# Shaping an antibody Fv against a beta-hydroxyacyl-ACP dehydratase

The target is a beta-hydroxyacyl-ACP dehydratase from an unclassified member of the Nitrosomonadales, possibly a single domain of the protein.

Target sequence: MTELKFQFPANHPCAAGHFPGNPIIPGALLLDHALACIAADLSIHNAVWHVKSAKFPQPARPGDEIFAKYTFSPGGEIRFECAVSGNKVLSGIARNQPATGAGLKL

The binder is an antibody Fv with a heavy chain (HC) and a light chain (LC), each numbered sequentially rather than by an antibody scheme.

Starting design: VH: QVQLVQSGAEVKKPGASVKLSCKASGYTFTDSVIHWVRQAPGQSLEWLGWIMFQYNATQYSQKFQDRVTITRDTSARTSYMELSSLRSGDTAVYFCARGAGDGGGRGLGYWGKGTLVTVSS VL: DIQMTQSPDSLAVSLGERATINCKSSQSVFFSTIGKNYLAWYQQKPGQPPKVLIYWASTRASGVPDRFSASGSGTDFTLTISSLQAADVAVYYCHQQYIGRSTFGQGTKVEIK

This is the structural model for those sequences.
Amino acid sequence: MTELKFQFPANHPCAAGHFPGNPIIPGALLLDHALACIAADLSIHNAVWHVKSAKFPQPARPGDEIFAKYTFSPGGEIRFECAVSGNKVLSGIARNQPATGAGLKL
Amino acid sequence: QVQLVQSGAEVKKPGASVKLSCKASGYTFTDSVIHWVRQAPGQSLEWLGWIMFQYNATQYSQKFQDRVTITRDTSARTSYMELSSLRSGDTAVYFCARGAGDGGGRGLGYWGKGTLVTVSS
Amino acid sequence: DIQMTQSPDSLAVSLGERATINCKSSQSVFFSTIGKNYLAWYQQKPGQPPKVLIYWASTRASGVPDRFSASGSGTDFTLTISSLQAADVAVYYCHQQYIGRSTFGQGTKVEIK
Repeated sequence: MTELKFQFPANHPCAAGHFPGNPIIPGALLLDHALACIAADLSIHNAVWHVKSAKFPQPARPGDEIFAKYTFSPGGEIRFECAVSGNKVLSGIARNQPATGAGLKL
Repeated sequence: QVQLVQSGAEVKKPGASVKLSCKASGYTFTDSVIHWVRQAPGQSLEWLGWIMFQYNATQYSQKFQDRVTITRDTSARTSYMELSSLRSGDTAVYFCARGAGDGGGRGLGYWGKGTLVTVSS
Repeated sequence: DIQMTQSPDSLAVSLGERATINCKSSQSVFFSTIGKNYLAWYQQKPGQPPKVLIYWASTRASGVPDRFSASGSGTDFTLTISSLQAADVAVYYCHQQYIGRSTFGQGTKVEIK
């Protein structure tokens, strides 16, 4: 299982309004970043993902080192998990779709 | 146009560390993934790892993961590669490179000129 | 990691003759959802960084002469120079970018016979 690391800046504005003094990364934002990093690891620069499921067992916070693991089928489906200090913060299933590019469709 | 400007040659002793820089300019794309690749004299290319600036995301070669650290300074548009515990076998030209376009698997289309690191006792 | 093995290690070819270089991967680099092999070929001349010639196993990069062609799928790939010129004397590398950690072949040196 391939593992990679990513991180939000400790001062990331995404969490400023939700839990002052104890900010968290919104789940949708965490998911978007995780899939973007996985796409980079797969060398897919304009990946389009169809998310089949996403769960957020515990919060992740700006400044955390987030470790992503994934398994990839040849059919473009991945199962992925993200953890902070060994605690799961995201798990999901997504399918890569052939890129048609929303801005490049003709 | 994309340019990757690398820092100058380094001479180091065994056991030291070296930190190389790669400044990107002329971008037409918003995202950047920078790869680091080395080549010892007369030898093949070895991929060391990559960094994605936007998310501070990194991936490393299994062979080098214990000794290589790739970082970035987003405001300076610069990636750094640090190699620790140097040995004579680390004498090589170190390149930074990035992809040629938007599609995956298009290879590394833009390369710096390389930085020679010489490790001698 | 996916191991990339090139053959031959070196190749001497007369001017105007065909040069053929093979590359084999230890596992498939075909990304079936996209329908592409994540395999590239590079040319490297002394004192220069590598230059991409071919990507997606068979697609020529912009500005690459059509005497360069490539084929293959899955694990077996071939680069062909149909009529060798003096400017083609170089080391050639295959490179895979499938699943995370990319790797290069060991290189094939092409010389004029």

The site covers a helical stretch of the target from His33 to Leu42, the following loop from Ser43 to His45, and strands carrying Thr2 to Phe6, Tyr70 and Phe72. All structures and binding effects here are computed predictions, not laboratory measurements. Each step is made on the best design so far and compared with it.

## Step 1: HC M52V and HC T58D

Keep or toss these mutations, binding-wise?

Result: Toss; predicted binding worsens sharply. In CDR-H2, Met52 grazes target Ala36 and Ala40, while Thr58 forms a backbone hydrogen bond with target Lys5. The variant cannot be placed reliably on the target. Aspartate suits strand-like pairing less well than threonine, but either mutation could be responsible.

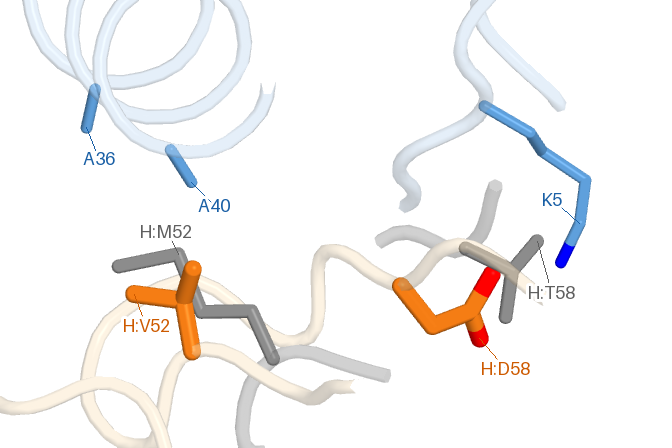
HC M52V and T58D near target Lys5, Ala36 and Ala40, with old side chains gray, new ones orange and target residues blue. Only one of the repeated predictions is pictured each time, with dashes for its possible hydrogen bonds; the text goes by what most predictions agree on, which may be fewer bonds.

## Step 2: HC Q59M and LC S32Y

Is this variant worth synthesizing if the goal is tighter binding?

Result: No, it is predicted to bind far worse. HC Gln59 hydrogen-bonds to target Asp41 and the Glu3 backbone, and LC Ser32 to the target's Pro74 backbone. No dependable binding arrangement emerges afterwards. Methionine cannot replace glutamine's polar contacts, and tyrosine may be too large for serine's place.

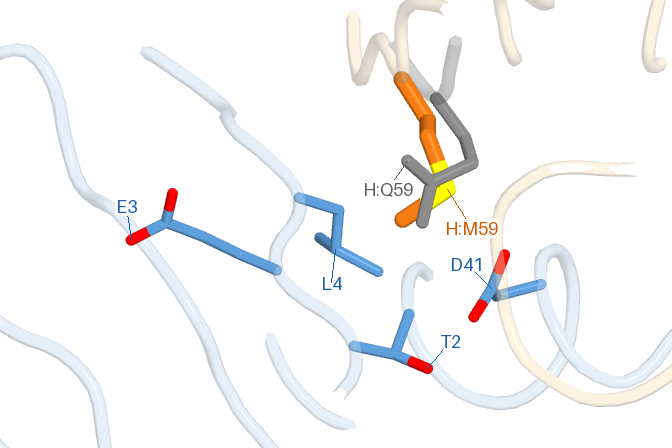
HC Q59M beside target Thr2, Glu3, Leu4 and Asp41.

## Step 3: HC Y55M and HC D102Y

Imagine a binder that differs only by these mutations. How would its affinity compare?

Result: Predicted affinity is lower. HC Tyr55 lies against His33, Ala36 and Cys37 of the target helix and pairs its backbone with target Gln7. HC Asp102, in CDR-H3, skims target His45 and Asn46. The variant's placement is uncertain, though losing a broad ring against the helix is one plausible cost.

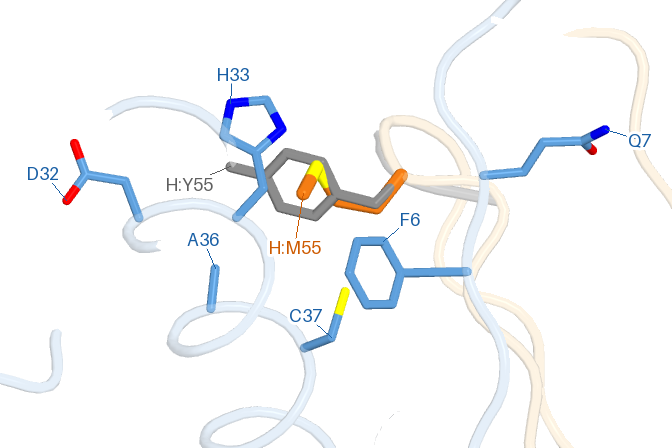
HC Y55M with target Gln7, His33, Ala36 and Cys37.

## Step 4: HC Y55M and HC A57R

Following these mutations, how does the binder compare with the best design so far?

Result: It is predicted to bind much worse. Besides removing the same ring, this replaces HC Ala57, which nestles against target Phe6 and Cys37. Again, no trustworthy complex emerges. A long, charged arginine probably fits that nonpolar spot poorly, although neither mutation is tested alone.

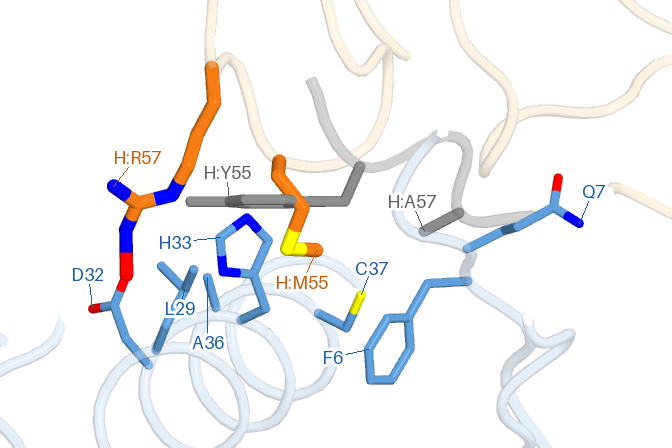
HC Y55M and A57R near target Phe6, His33, Ala36 and Cys37.

## Step 5: HC G103T

Does this mutation favour binding or disfavour it?

Result: Neither, the prediction suggests. Glycine and threonine both only brush target Ser43 and His45. This CDR-H3 position seems to have room for a small side chain without gaining from it, and glycine stays.

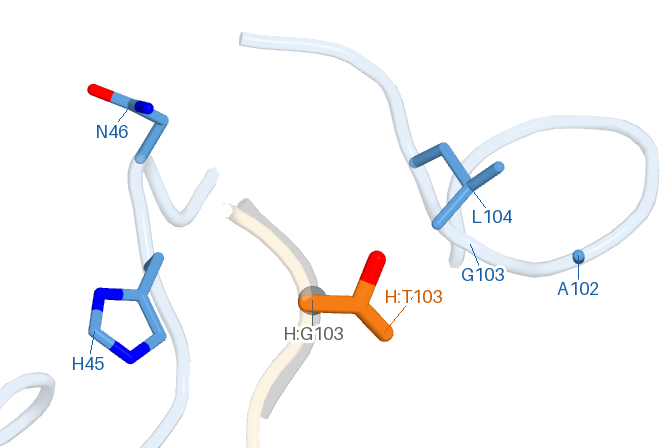
HC G103T near target His45 and Asn46.

## Step 6: HC D102N

Keep or toss, binding-wise?

Result: Toss; modelled binding worsens. HC Asp102 has only glancing contact with target His45 and Asn46, yet the asparagine variant has no convincing bound position. The two side chains are similar in size, so the negative charge may matter, but the contacts do not show how.

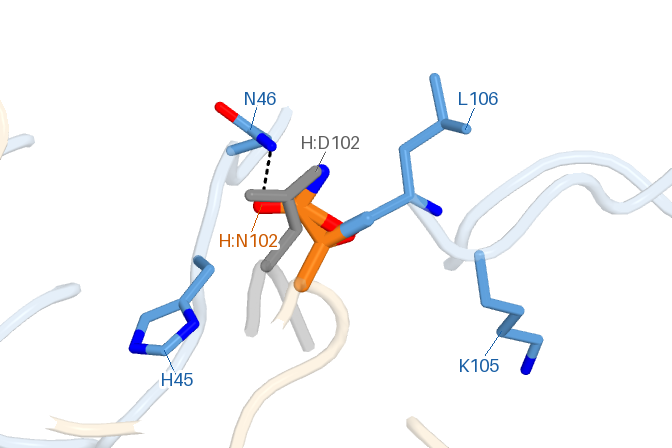
HC D102N near target His45 and Asn46.

## Step 7: HC G104S and LC Q97R

Would this variant be worth making for tighter binding?

Result: Yes, it is predicted to bind better, and both mutations are carried forward. HC Gly104 pairs its backbone with target Ser43; serine instead rests against target Ile44 and hydrogen-bonds to the His45 backbone. In CDR-L3, Gln97 hardly reaches target Ser43, whereas arginine hydrogen-bonds to it and to the Ala40 backbone.

New hydrogen bonds also link the HC Asp102 backbone to target His45, and LC Tyr38 to the target's Ser43 backbone. The target loop appears to welcome polar partners, though the credit cannot be divided between the mutations.

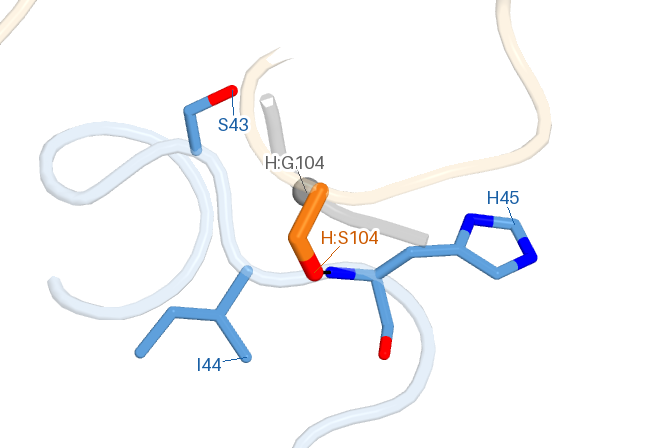
HC G104S beside target Ser43, Ile44 and His45.

## Step 8: LC T33A and LC I99R

Suppose only these two residues change. What happens to affinity?

Result: It is expected to fall. LC Thr33 hydrogen-bonds to the target's Gly76 backbone and touches Asn96; alanine merely grazes Gly76. LC Ile99 sits against target Leu42, Tyr70 and Phe72, of which arginine keeps only Phe72. The bond from HC Gln59 to target Asp41 is among other losses. A charged side chain probably suits this hydrophobic patch poorly, and the missing hydroxyl may add to the cost.

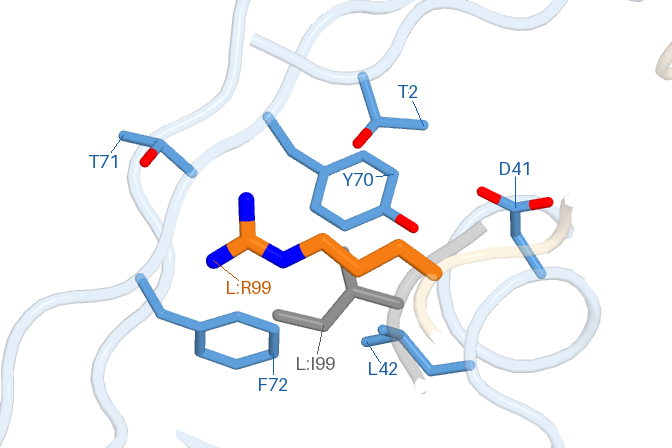
LC I99R with target Leu42, Tyr70 and Phe72.

## Step 9: LC I34V and LC R97H

After these mutations, how does binding compare with the best design so far?

Result: Predicted binding is comparable, and neither is adopted. LC position 34 stays marginal, with valine just reaching target Ile44. Histidine gives up arginine's hydrogen bonds to target Ala40 and Ser43, and HC Ser104 loses its bond to target His45. The contacts do not explain the tie, which suggests these particular bonds are dispensable.

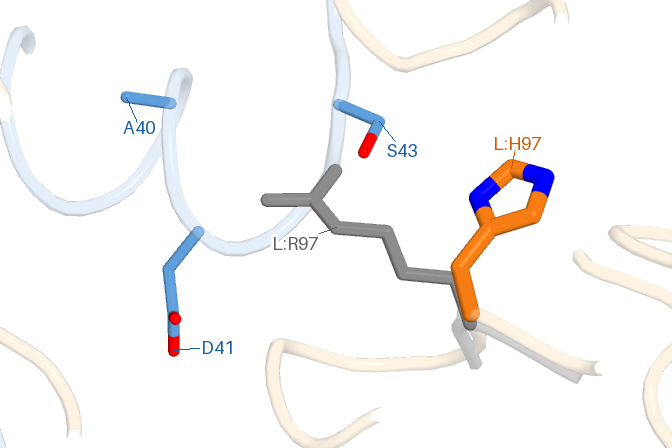
LC R97H near target Ala40, Asp41 and Ser43.

## Step 10: HC G101L and HC S104V

Do these mutations favour binding or disfavour it?

Result: They strongly disfavour it in the prediction. HC Gly101 has no lasting contact, and leucine only skims target His45. Valine touches target Ile44, His45 and Leu104 but lacks serine's hydrogen bond, and the backbone bond from HC Asp102 to target His45 disappears. The extra nonpolar bulk may distort this glycine-rich CDR-H3.

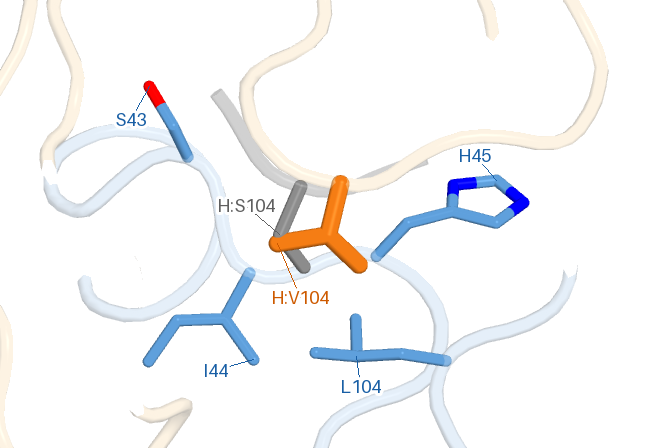
HC S104V with target Ser43, Ile44, His45 and Leu104.

## Step 11: LC Y38A

For binding, is this one to keep or toss?

Result: Toss; computed binding worsens greatly. LC Tyr38, in CDR-L1, leans on target Ser43 and hydrogen-bonds to its backbone, while alanine makes no consistent contact. LC Phe31 also leaves target Ile44, and HC Ser104 and LC Arg97 lose their bonds to the target backbone. This single mutation suggests the tyrosine both grips the loop and supports neighbouring contacts.

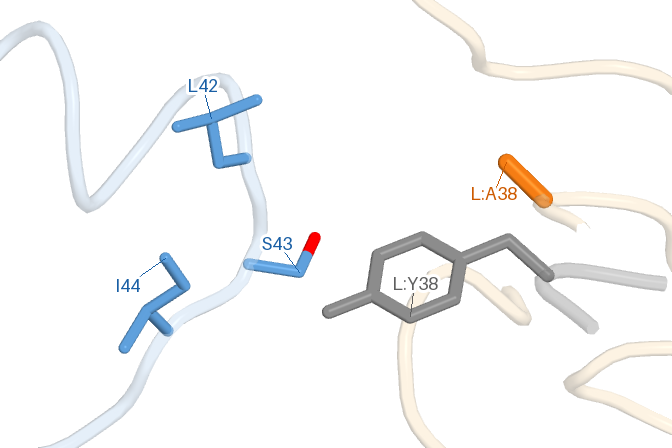
LC Y38A beside target Leu42, Ser43 and Ile44.

## Step 12: HC S104L and LC Y38V

Is this variant worth synthesizing in pursuit of tighter binding?

Result: No, it is expected to bind far worse. Both hydroxyl-bearing residues, HC Ser104 at target Ile44 and His45 and LC Tyr38 at target Ser43, become purely nonpolar, and the bound arrangement is left unresolved. Given step 11, losing the tyrosine could be enough, so leucine's share is unclear.

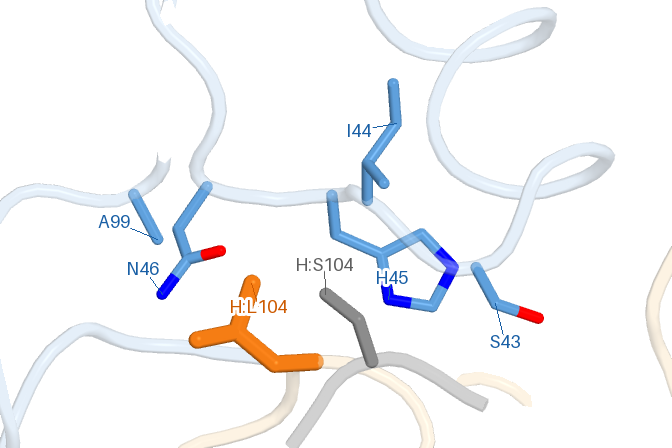
HC S104L near target Ser43, Ile44, His45 and Asn46.

## Step 13: HC D102S and LC G100N

Picture a version with just these mutations. How would its affinity compare?

Result: Modelled affinity is lower. HC Asp102 touches target His45 and bonds to it through its backbone; serine loses that engagement. LC Asn100 keeps glycine's backbone bond with target Asp41 and adds contact with Thr2, but LC Ile99 slips off target Leu42. The decline fits a preference for aspartate at HC 102, without isolating it.

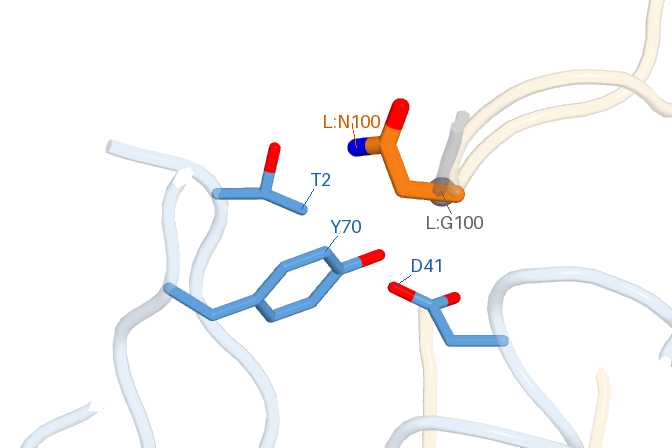
LC G100N near target Thr2, Asp41 and Tyr70.

## Step 14: HC V33L and HC G105A

With these mutations, how does the binder compare with the best design so far?

Result: It is predicted to bind better, and both are kept. In CDR-H1, Val33 scarcely reaches target Ala40, whereas the longer leucine settles against it as HC Trp50 loses that contact. HC Ala105 gives up glycine's backbone bond with target Ser43 and only brushes it. HC Ser104 and LC Arg97 also lose their bonds to the target's His45 and Ala40 backbones. A snugger fit on the helix or a stiffer CDR-H3 may outweigh these losses.

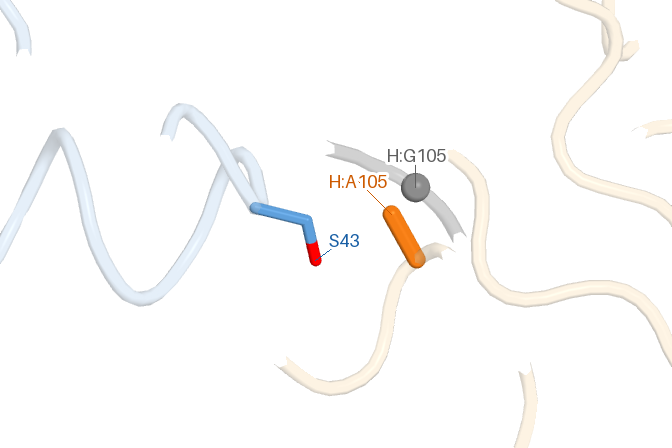
HC G105A beside target Ser43.

## Step 15: HC Q59K

Is binding favoured or disfavoured by this mutation?

Result: Favoured, by prediction, and lysine is carried forward. Glutamine's hydrogen bond to target Asp41 becomes a salt bridge, and lysine also lies against target Thr2. HC Met52 gains contact with target Cys37. As the only mutation, lysine earns the credit, most likely by matching the aspartate's negative charge.

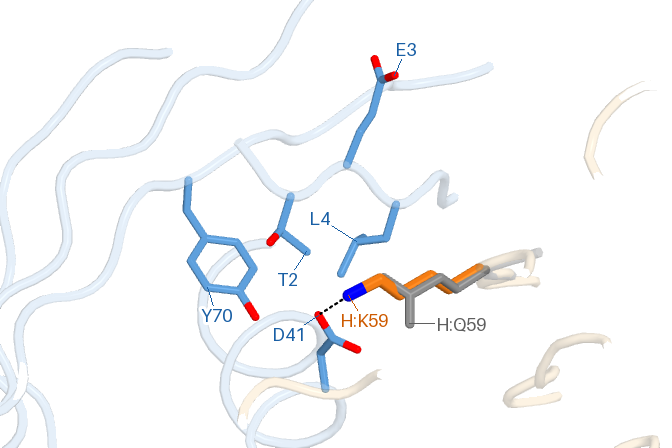
HC Q59K with target Thr2, Glu3, Leu4 and Asp41.

## Step 16: HC M52N and HC G101N

Keep or toss this pair, binding-wise?

Result: Toss; predicted binding drops steeply. HC Met52 covers target Cys37 and Ala40, while the shorter, polar asparagine only grazes Ala40. HC Asn101 adds a faint touch on target His45. The binder shifts, breaking the hydrogen bonds from HC Trp50 to target Asp41 and from HC Tyr55 to target Gln7. Lost nonpolar contact, lost glycine flexibility or both may be responsible.

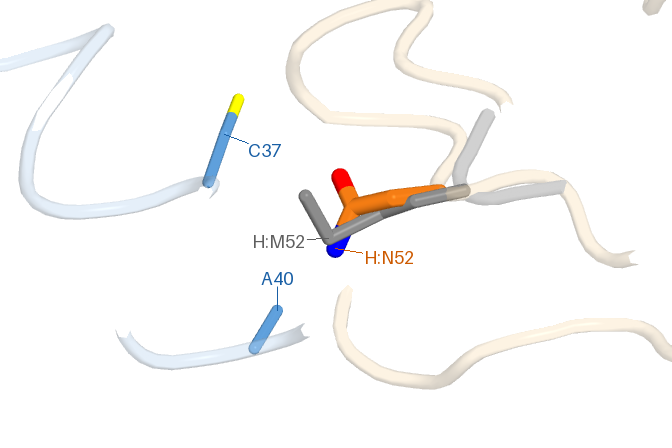
HC M52N beside target Cys37 and Ala40.

## Step 17: HC K59Q and HC D102E

Is this variant worth making if tighter binding is the aim?

Result: No, it probably binds worse, according to the prediction. HC Gln59 hydrogen-bonds to the target's Glu3 backbone but forfeits the salt bridge with Asp41. HC Glu102 touches target His45 as aspartate does. Reversing step 15 is the likelier cause, although the longer glutamate may contribute.

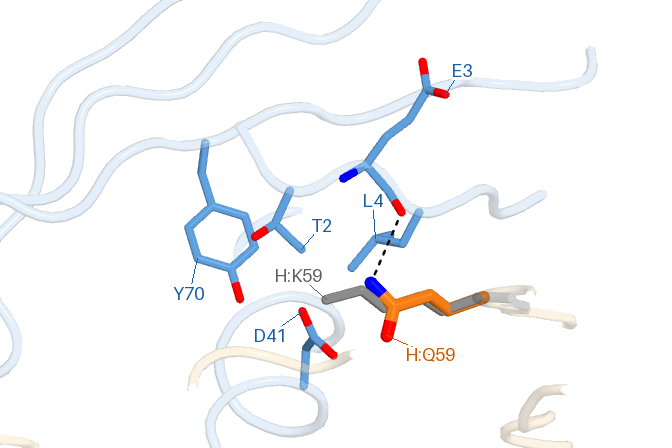
HC K59Q with target Thr2, Glu3, Leu4 and Asp41.

## Which design comes out best?

The design from step 15 is best overall, combining HC V33L, Q59K, G104S and G105A with LC Q97R. It is predicted to bind far better than the starting design, with a confidently modelled interface.

Final design: VH: QVQLVQSGAEVKKPGASVKLSCKASGYTFTDSLIHWVRQAPGQSLEWLGWIMFQYNATKYSQKFQDRVTITRDTSARTSYMELSSLRSGDTAVYFCARGAGDGSARGLGYWGKGTLVTVSS VL: DIQMTQSPDSLAVSLGERATINCKSSQSVFFSTIGKNYLAWYQQKPGQPPKVLIYWASTRASGVPDRFSASGSGTDFTLTISSLQAADVAVYYCHQRYIGRSTFGQGTKVEIK

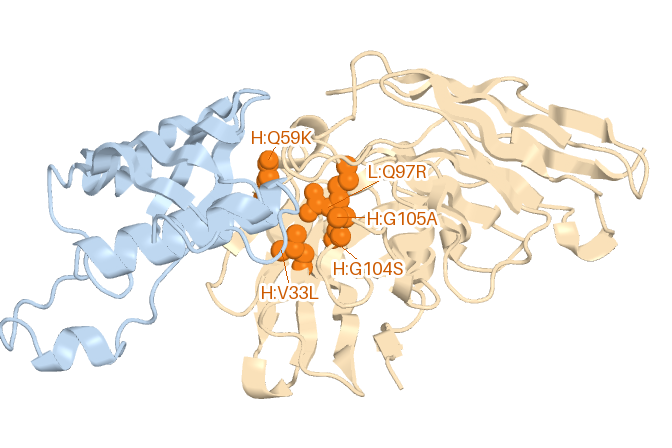
The whole final complex, with the target pale blue, the binder pale orange and side chains that differ from the start as orange spheres.

## What does this target want from a binder?

The predictions favour nonpolar cover for the target helix: HC Leu33 and Met52 over Ala40, and HC Met52 and Tyr55 over Cys37. Small HC Ala57 fits against target Phe6, while HC Tyr55 and Thr58 pair their backbones with target Gln7 and Lys5. Target Asp41 favours a positive partner, HC Lys59, alongside a hydrogen bond from HC Trp50.

Around the target's Ser43 to His45 loop, the predictions favour tyrosine at LC 38, aspartate at HC 102 and small residues at HC 101, 104 and 105. LC Arg97 bonds to target Ser43, though a variant with histidine there does about as well. LC Phe31 supplies a ring for target Ile44 and Phe72.

The clearest things to avoid, each tested alone, are trimming LC Tyr38 to alanine and swapping HC Asp102 for asparagine. Paired mutations also caution against arginine at HC 57 or LC 99, shorter side chains at HC 52, and nonpolar bulk at HC 101 or 104.